Side-chain edits to a minibinder against a Nocardia DUF4254 domain-containing protein

The site on this target, a DUF4254 domain-containing protein from Nocardia, posed a problem of mixed chemistry. Aromatic and aliphatic side chains, mostly on helices, lay beside charged residues and a short threonine-containing stretch. A binder had to cover the greasy surface while leaving the polar groups either paired or open to water. The starting design was a 74-residue minibinder with three helices.

Target sequence: MTSTAFEQDSPLPTGMTILGAVLGWSEGEDLADPILAGAVELVEIARAEGLAGERLSAARAEQMRRIDTAVAEALPVPSIATPPHTETVAMSLARMASYAARLDDSHTATSLIMVWGPLFELAVALDGLLTDLAVGRRRVPLSIWWAGLGATAHTPEHP

Starting binder sequence: MRRNKTPEERRELRRRLFLLFRIFWNIRQQLLEGDKRTEEERRKDFAEGLKLIFPDVDQEELDRAVDKAFEQIR

Folding the sequences together gives this model.
């Protein structure tokens, strides 16, 4: 058996695996993956926000940061020449989590389809993005750079 | 309606979502392979699938759900 430079089974989960996670179908060993664990937490946060009418922005931001960190750590540093995608993986997952949370309240065939359809399409699109990231055909935006240049928070330069 | 779901309600939602996943995945694969069915035939097949998910659905609701699905599928 010969190993190739690409033999590592994708360093990222598939979009369909992430769909399973946001639907609550994931098993315990899958949840050791910080991307899948973060997806599950984003669904729980979205459910809690819907129930309480409260924003959980800090909790959501923390999970999004963990997801994007895990994606970045799983990939080689991309070339500036690599075409960028428009948003980070965590931004797509947060949208999926929002749809997944709405499934709890989708009691008619019509309402279920209105939520399921977009969720499934996001999962398909995310599968394509994750594949392209894994093979270097695309990169995600450098969210740290945007936060440092446009949003304000200082880079922690203090010890 | 957000009161905690019983285990039975959770199982039913899981069943519905699994059937929806199978239906949408199969439609996608058929389109990628060059689906020869007319849109009318695809709608009929999808409606039969929805009846498995919602056995008591009335025809008016079924028609609305099929219409919504096919707004998303081209």
């Amino acid at each position: 058996m010969t190993s190739t430079a690409f033999e590592q089974d994708s360093p990222l989960p598939t979009g369909m695996t992430i769909l399973g996670a946001v639907l609550g179908w994931s098993e315990g060993e899958d949840l050791a993956d910080p991307i899948l664990a973060g997806a599950v937490e984003l669904v729980e946060i979205a459910r809690a926000e819907g129930l309480a009418g409260e924003r959980l922005s800090a909790a959501r931001a923390e999970q999004m940061r963990r997801i994007d960190t895990a994606v970045a750590e799983a990939l080689p540093v991309p070339s500036i020449a690599t075409p960028p995608h428009t948003e980070t993986v965590a931004m797509s997952l947060a949208r999926m989590a929002s749809y997944a949370a709405r499934l709890d309240d989708s009691h008619t065939a019509t309402s279920l389809i209105m939520v399921w359809g977009p969720l499934f399409e996001l999962a398909v699109a995310l599968d394509g993005l994750l594949t392209d990231l894994a093979v270097g055909r695309r990169r995600v935006p450098l969210s740290i750079w945007w936060a440092g240049l446009g949003a304000t928070a200082h880079t922690p330069e203090h010890p | 309606m957000r009161r905690n779901k019983t285990p039975e309600e959770r199982r039913e939602l899981r069943r519905r979502l699994f059937l929806l996943f199978r239906i949408f995945w199969n439609i996608r694969q058929q389109l990628l392979e060059g689906d020869k069915r007319t849109e009318e035939e695809r709608r009929k097949d999808f409606a039969e699938g929805l009846k498995l998910i919602f056995p008591d659905v009335d025809q008016e609701e079924l028609d609305r759900a099929v219409d919504k699905a096919f707004e998303q599928i081209r």

All structures and binding changes described here were computed by a model that assessed predicted interfaces, and none was measured. Each round edited the current lead, which at first was the starting design.

Round 1 tested L50N in binder helix 2. Next to the current lead, the variant was predicted to bind far worse. Both leucine and asparagine only grazed target I113, but the surrounding contacts shifted: binder F24 left I113, binder F54 moved from target T108 toward I113, and binder E61 lost its hydrogen bond to the target A109 backbone. The leucine may have supported neighbouring side chains in a way that a polar amide could not.

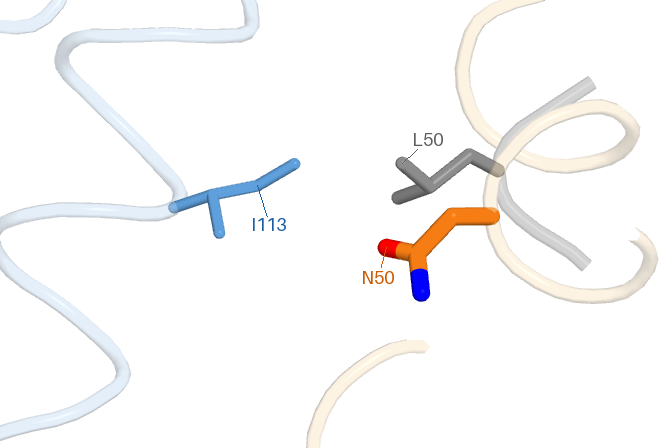
L50N beside target I113, with the old side chain in gray, the new one in orange and the target in blue. In every panel, a dashed line is a polar contact in that particular model; the text goes by what most predictions agree on, which may be fewer bonds.

Round 2 combined L13I, R14V and F24Q in helix 1. With these in place, modelled binding was much worse, and no reliable pose emerged. In the lead, L13 had brushed target L103 and D104, R14 had rested on target W25, and F24 had packed against target I113, W116 and F120. Losing a ring from that hydrophobic patch was a plausible cost, although the edits could not be separated.

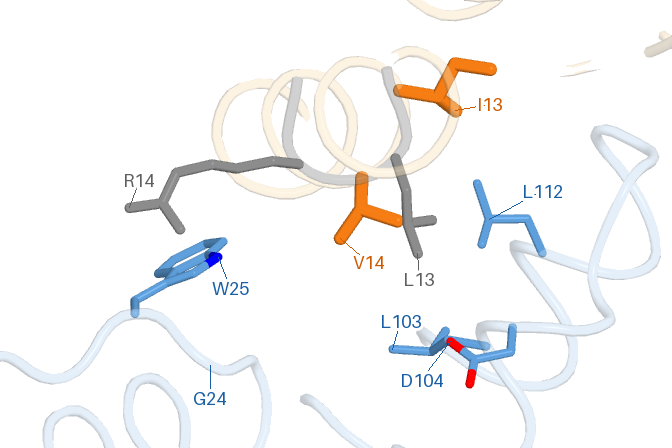
R14V and L13I laid onto the earlier design's pose, near target W25, L103 and D104.

Round 3 made the edit K5L in the loop before helix 1. This variant was a stronger predicted binder than the current lead. Leucine gave up the lysine's hydrogen bond to the target D104 backbone but still packed on that residue. Binder R10 now formed a salt bridge with D104, despite also approaching the like charge of target R47. Removing the lysine may have left the aspartate freer to pair with R10. K5L was carried forward.

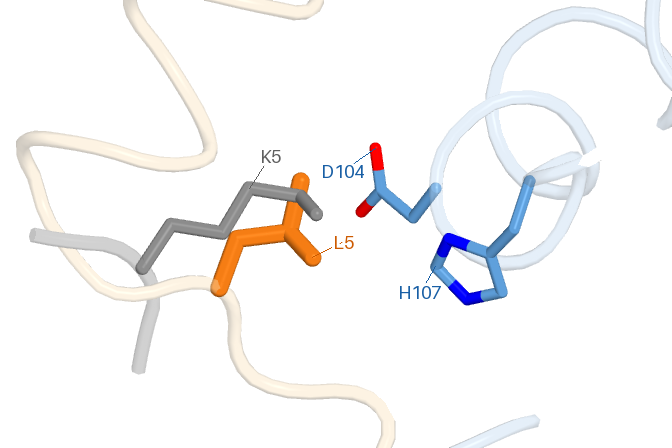
K5L beside target D104 and H107.

Round 4 introduced F21E, F24Y and R28Y along helix 1. Against the current lead, these were predicted to give a better binder. E21 kept the phenylalanine's contacts with target W25 and W116 but relinquished M16, L19 and F120. Y24 retained target I113, W116 and F120, while Y28 added target F120 to the arginine's contact with V124. Binder L17 also gained target W25, and binder K68 gained I113. The new ring at 28 may have compensated for the one removed at 21, but no edit could be credited individually. All three entered the lead.

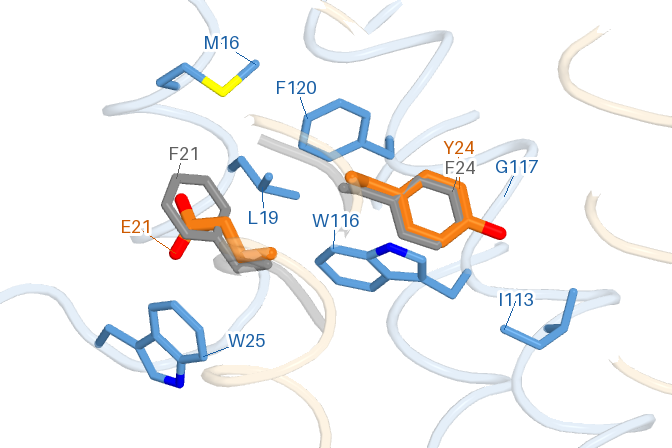
F21E and F24Y among target residues including W25, I113, W116 and F120.

Round 5 tested R16N, Y28F and E61N. In this variant, the predicted interaction was greatly weakened, with no dependable pose. In the lead, R16 had packed on target L112, Y28 on F120 and V124, and E61 had hydrogen-bonded to T110 and to the backbone of A109 and T110. The shorter, neutral asparagine might have failed to maintain those bonds, though any of the edits could have contributed.

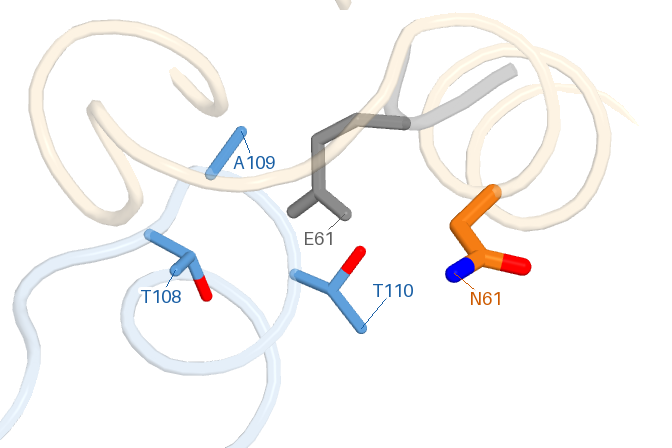
E61N laid onto the earlier design's pose, beside target T108, A109 and T110.

Round 6 combined L5Y, Y24F and Q72F. Compared with the current lead, the variant was expected to bind far worse. Y5 only skimmed target D104, and binder R10 lost its salt bridge there. F24 kept the tyrosine's packing partners. In helix 3, F72 exchanged a hydrogen bond to the target I113 backbone for packing on G117 and P118. The lost polar pairings offered a possible explanation.

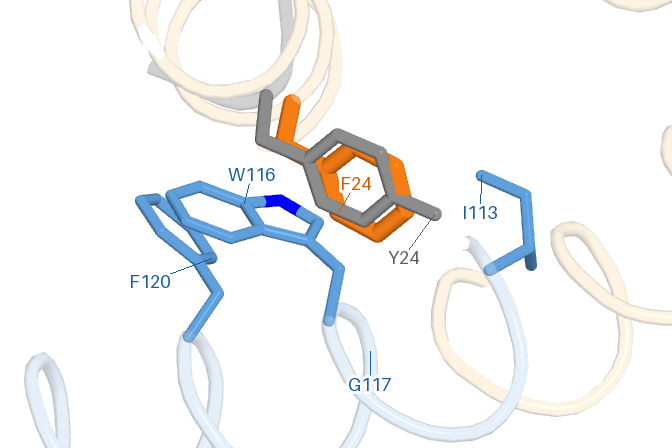
Y24F beside target I113, W116, G117 and F120.

Round 7 applied R14E, Y24H and W25K to helix 1. With these edits, the model placed binding far below the current lead's. E14 retained little contact with target W25. H24 hydrogen-bonded to target W116 and still met F120 but left I113, and K25 kept target F120 but lost M16. Binder Y28 gained a hydrogen bond to target E121, yet the new polar contacts apparently did not make up for thinner hydrophobic cover.

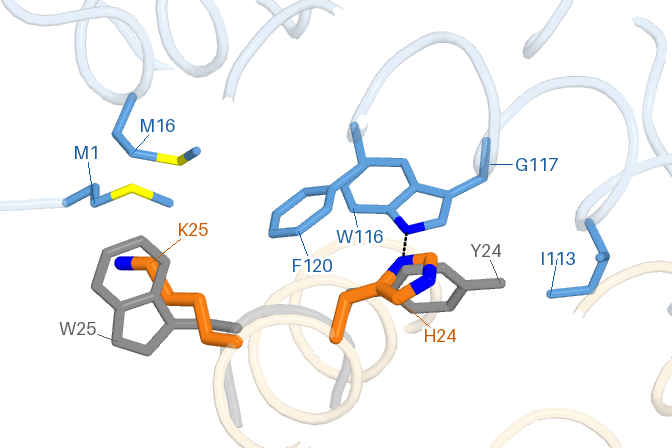
Y24H and W25K near target M16, I113, W116 and F120.

Round 8 tested F18R in helix 1. The variant was about equal to the current lead in predicted binding. Arginine packed on target W25 as phenylalanine had, presumably because its long chain and flat guanidinium group could also lie against an indole ring. The edit was not retained.

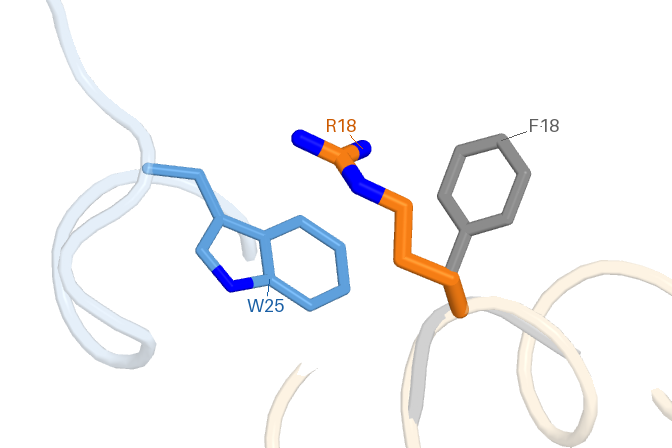
F18R beside target W25.

Round 9 combined F18M, Y28V and Q72M. Against the current lead, these were predicted to leave a much poorer binder. M18 still met target W25, but V28 lost steady contact with the target, probably being too short to reach F120 and V124. M72 traded the backbone hydrogen bond for packing on target I113, M114 and P118. Elsewhere, binder R16, Y24 and W25 lost target L112, I113 and M16, respectively, so the cost could not be assigned to one position.

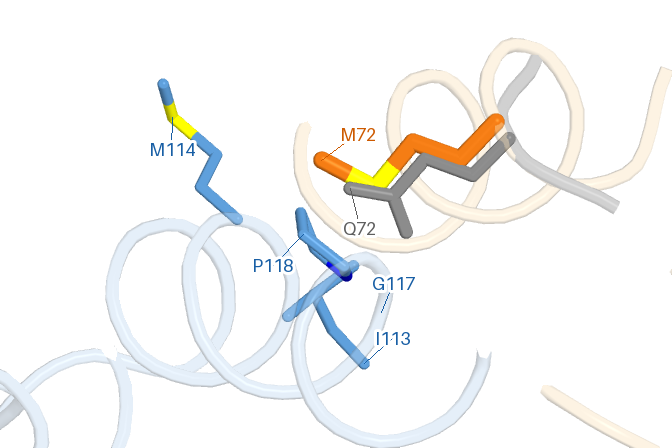
Q72M beside target I113, M114, G117 and P118.

Round 10 made the edit K51R in helix 2. Modelled binding was essentially preserved. Neither side chain engaged the target steadily, and the positive charge was conserved. The lead kept its lysine.

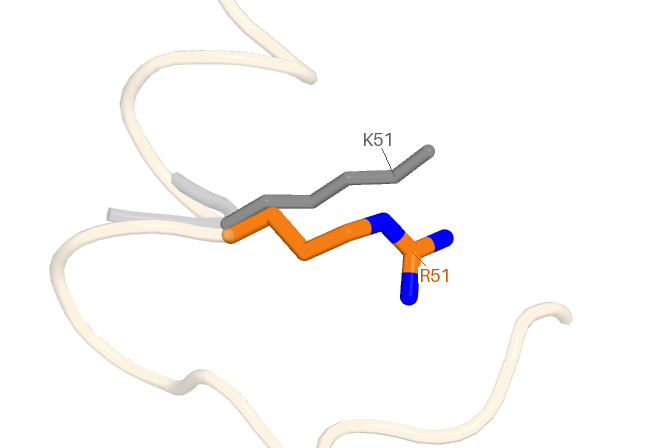
K51R, with no target residue close enough to be drawn.

Round 11 tested R14I in helix 1. Next to the current lead, the variant was predicted to bind worse. Arginine had packed on target W25, whereas isoleucine made only a glancing contact. Together with the similar retreat of glutamate in round 7, this suggested that reach toward the indole mattered more than hydrophobicity.

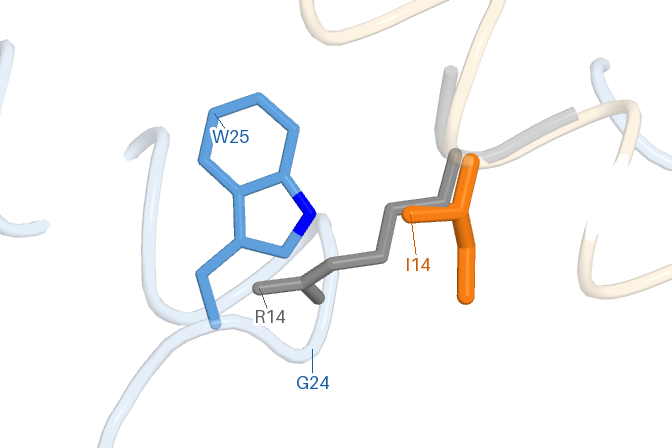
R14I beside target G24 and W25.

Round 12 introduced R10F, F54M and A65I. With these in place, computed binding fell sharply and the pose became uncertain. R10F removed the charge that had paired with target D104. F54M replaced a loop ring that had covered target T108, A109 and L112, and A65I added bulk where helix 3 lay against target A109 and T110. Each was a plausible liability, but none was isolated.

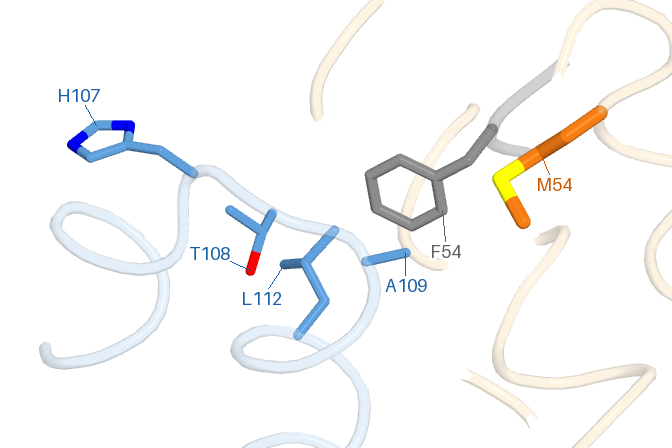
F54M beside target H107, T108, A109 and L112.

Round 13 tested L50A. This variant was a far weaker predicted binder than the current lead and had no trustworthy pose. L50 had by then packed on target I113, which a methyl group was unlikely to reach. As with asparagine in round 1, the result suggested a need for a sizeable nonpolar side chain, perhaps also to brace the binder's own helices.

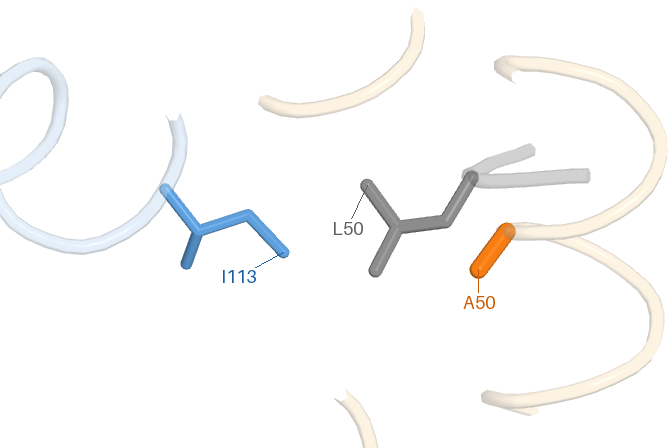
L50A beside target I113.

Round 14 combined N4S, L13N and Y28F. Against the current lead, these were expected to give a much poorer binder. S4 lost the asparagine's faint contact with target L51, N13 only brushed target L103 where leucine had packed, and binder R10 lost its salt bridge to target D104. F28 made no steady target contact despite keeping a ring. The tyrosine hydroxyl might have mattered, but the accompanying edits left this unresolved.

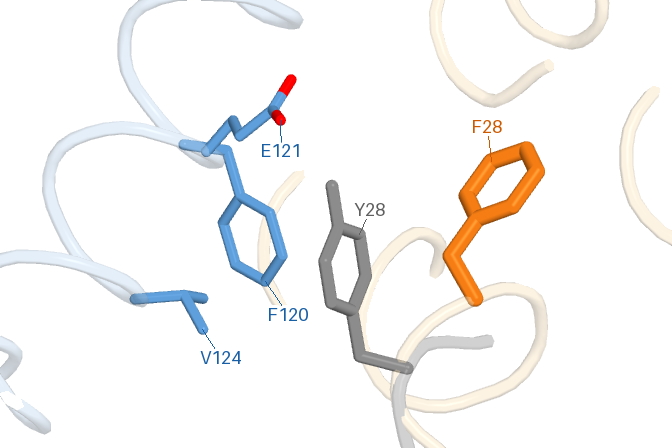
Y28F near target F120, E121 and V124.

Round 15 tested L20R in helix 1. The modelled interaction was greatly weakened, and no reliable pose was found. Leucine had packed on target L112 and W116, so arginine probably forced both extra length and a charge into a snug hydrophobic space.

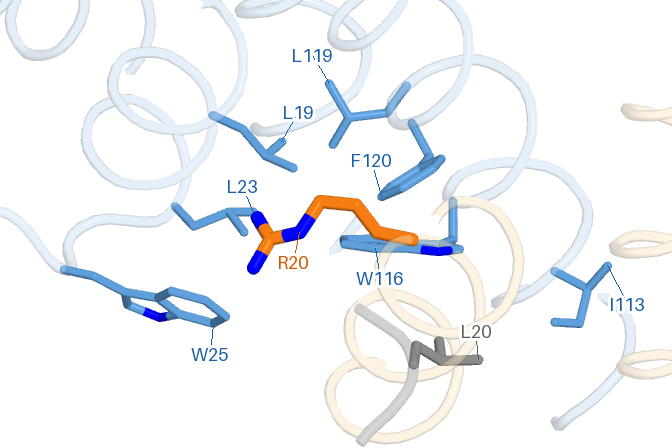
L20R laid onto the earlier design's pose, near target L19, L23, I113 and W116.

Round 16 made the edit E40A in helix 2. The variant was predicted to bind about as well as the current lead. Neither residue made lasting contact with the target, consistent with a position outside the interface. The edit was not carried forward.

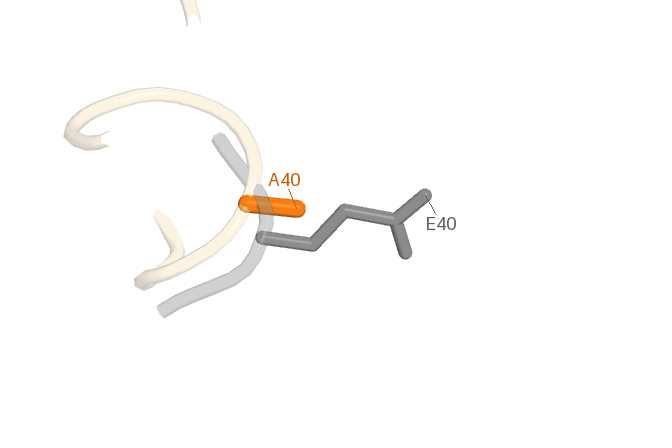
E40A, with no target residue near enough to be shown.

Round 17 tested E61L in helix 3. With leucine in place, predicted binding was far worse and no convincing pose remained. The leucine side chain could not accept the hydrogen bonds that glutamate had made with target T110 and the A109 and T110 backbone. This and the asparagine variant of round 5 were consistent with a need for an acceptor of sufficient reach.

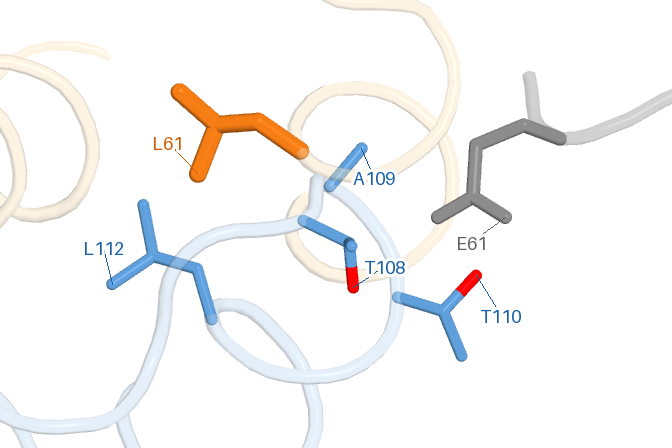
E61L laid onto the earlier design's pose, beside target T108, A109, T110 and L112.

Round 18 tested R16N alone. The variant was a weaker predicted binder than the current lead. Asparagine lost the arginine's packing on target L112, probably for lack of length, and binder L17 slipped off target W25. The decline was smaller than in round 5, implying that the other edits there had added to the cost.

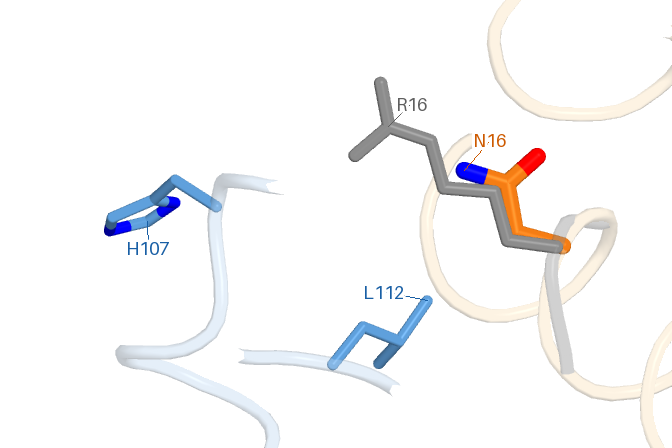
R16N near target H107 and L112.

Round 19 combined R16H, F18I and L20F in helix 1. Against the current lead, these were predicted to leave a far poorer binder, with no settled pose. In the lead, R16 had contacted target L112, F18 target W25, and L20 target L112 and W116. Histidine may have lacked reach and phenylalanine may have crowded the leucine's space, but their shares could not be distinguished.

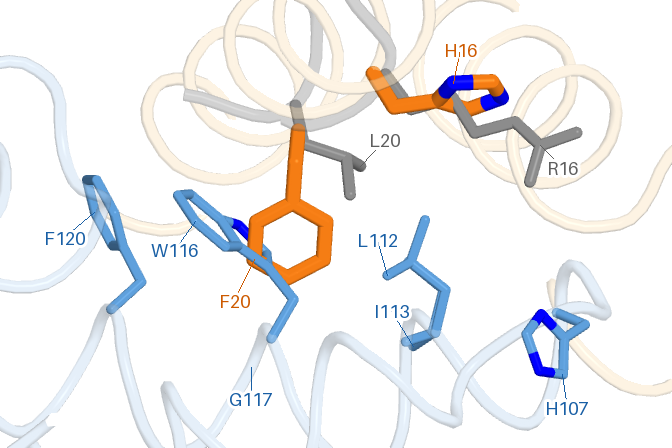
L20F and R16H laid onto the earlier design's pose, near target H107, L112, I113 and W116.

The best design overall was the round 4 lead, carrying K5L, F21E, F24Y and R28Y. It was predicted to bind better than the starting design, and its interface was modelled with confidence.

Final binder sequence: MRRNLTPEERRELRRRLFLLERIYWNIYQQLLEGDKRTEEERRKDFAEGLKLIFPDVDQEELDRAVDKAFEQIR

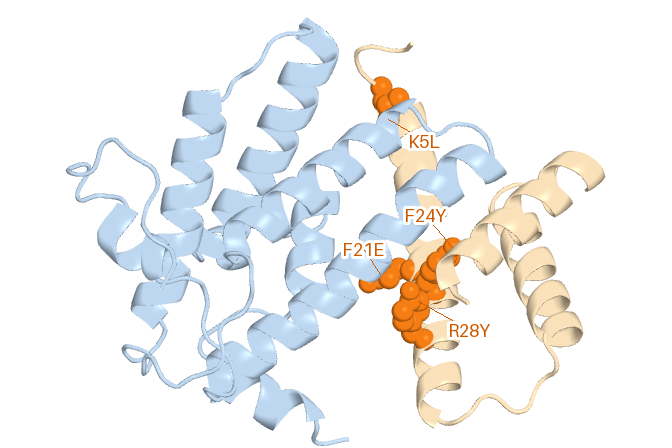
The final complex, with the target in pale blue, the binder in pale orange and the side chains that differ from the start as orange spheres.

Overall, the predictions favored close nonpolar packing over target L112, I113, W116 and F120, flanked by specific polar contacts. Single edits supported leucine at binder positions 20 and 50, glutamate at 61 for the target's A109 and T110, and long arginine side chains at 14 and 16 for target W25 and L112. Leucine was preferred to lysine at binder position 5, where it accompanied the salt bridge from binder R10 to target D104. Grouped edits gave less direct support for aromatic rings at binder positions 24, 25, 28 and 54, a small residue at 65 and a hydrogen-bonding glutamine at 72. Binder position 18 tolerated arginine, and positions 40 and 51 accepted the edits tried. The predictions disfavored shortening the packing side chains, placing arginine at binder position 20, and trading the hydrogen bonds of binder E61 for hydrophobic bulk.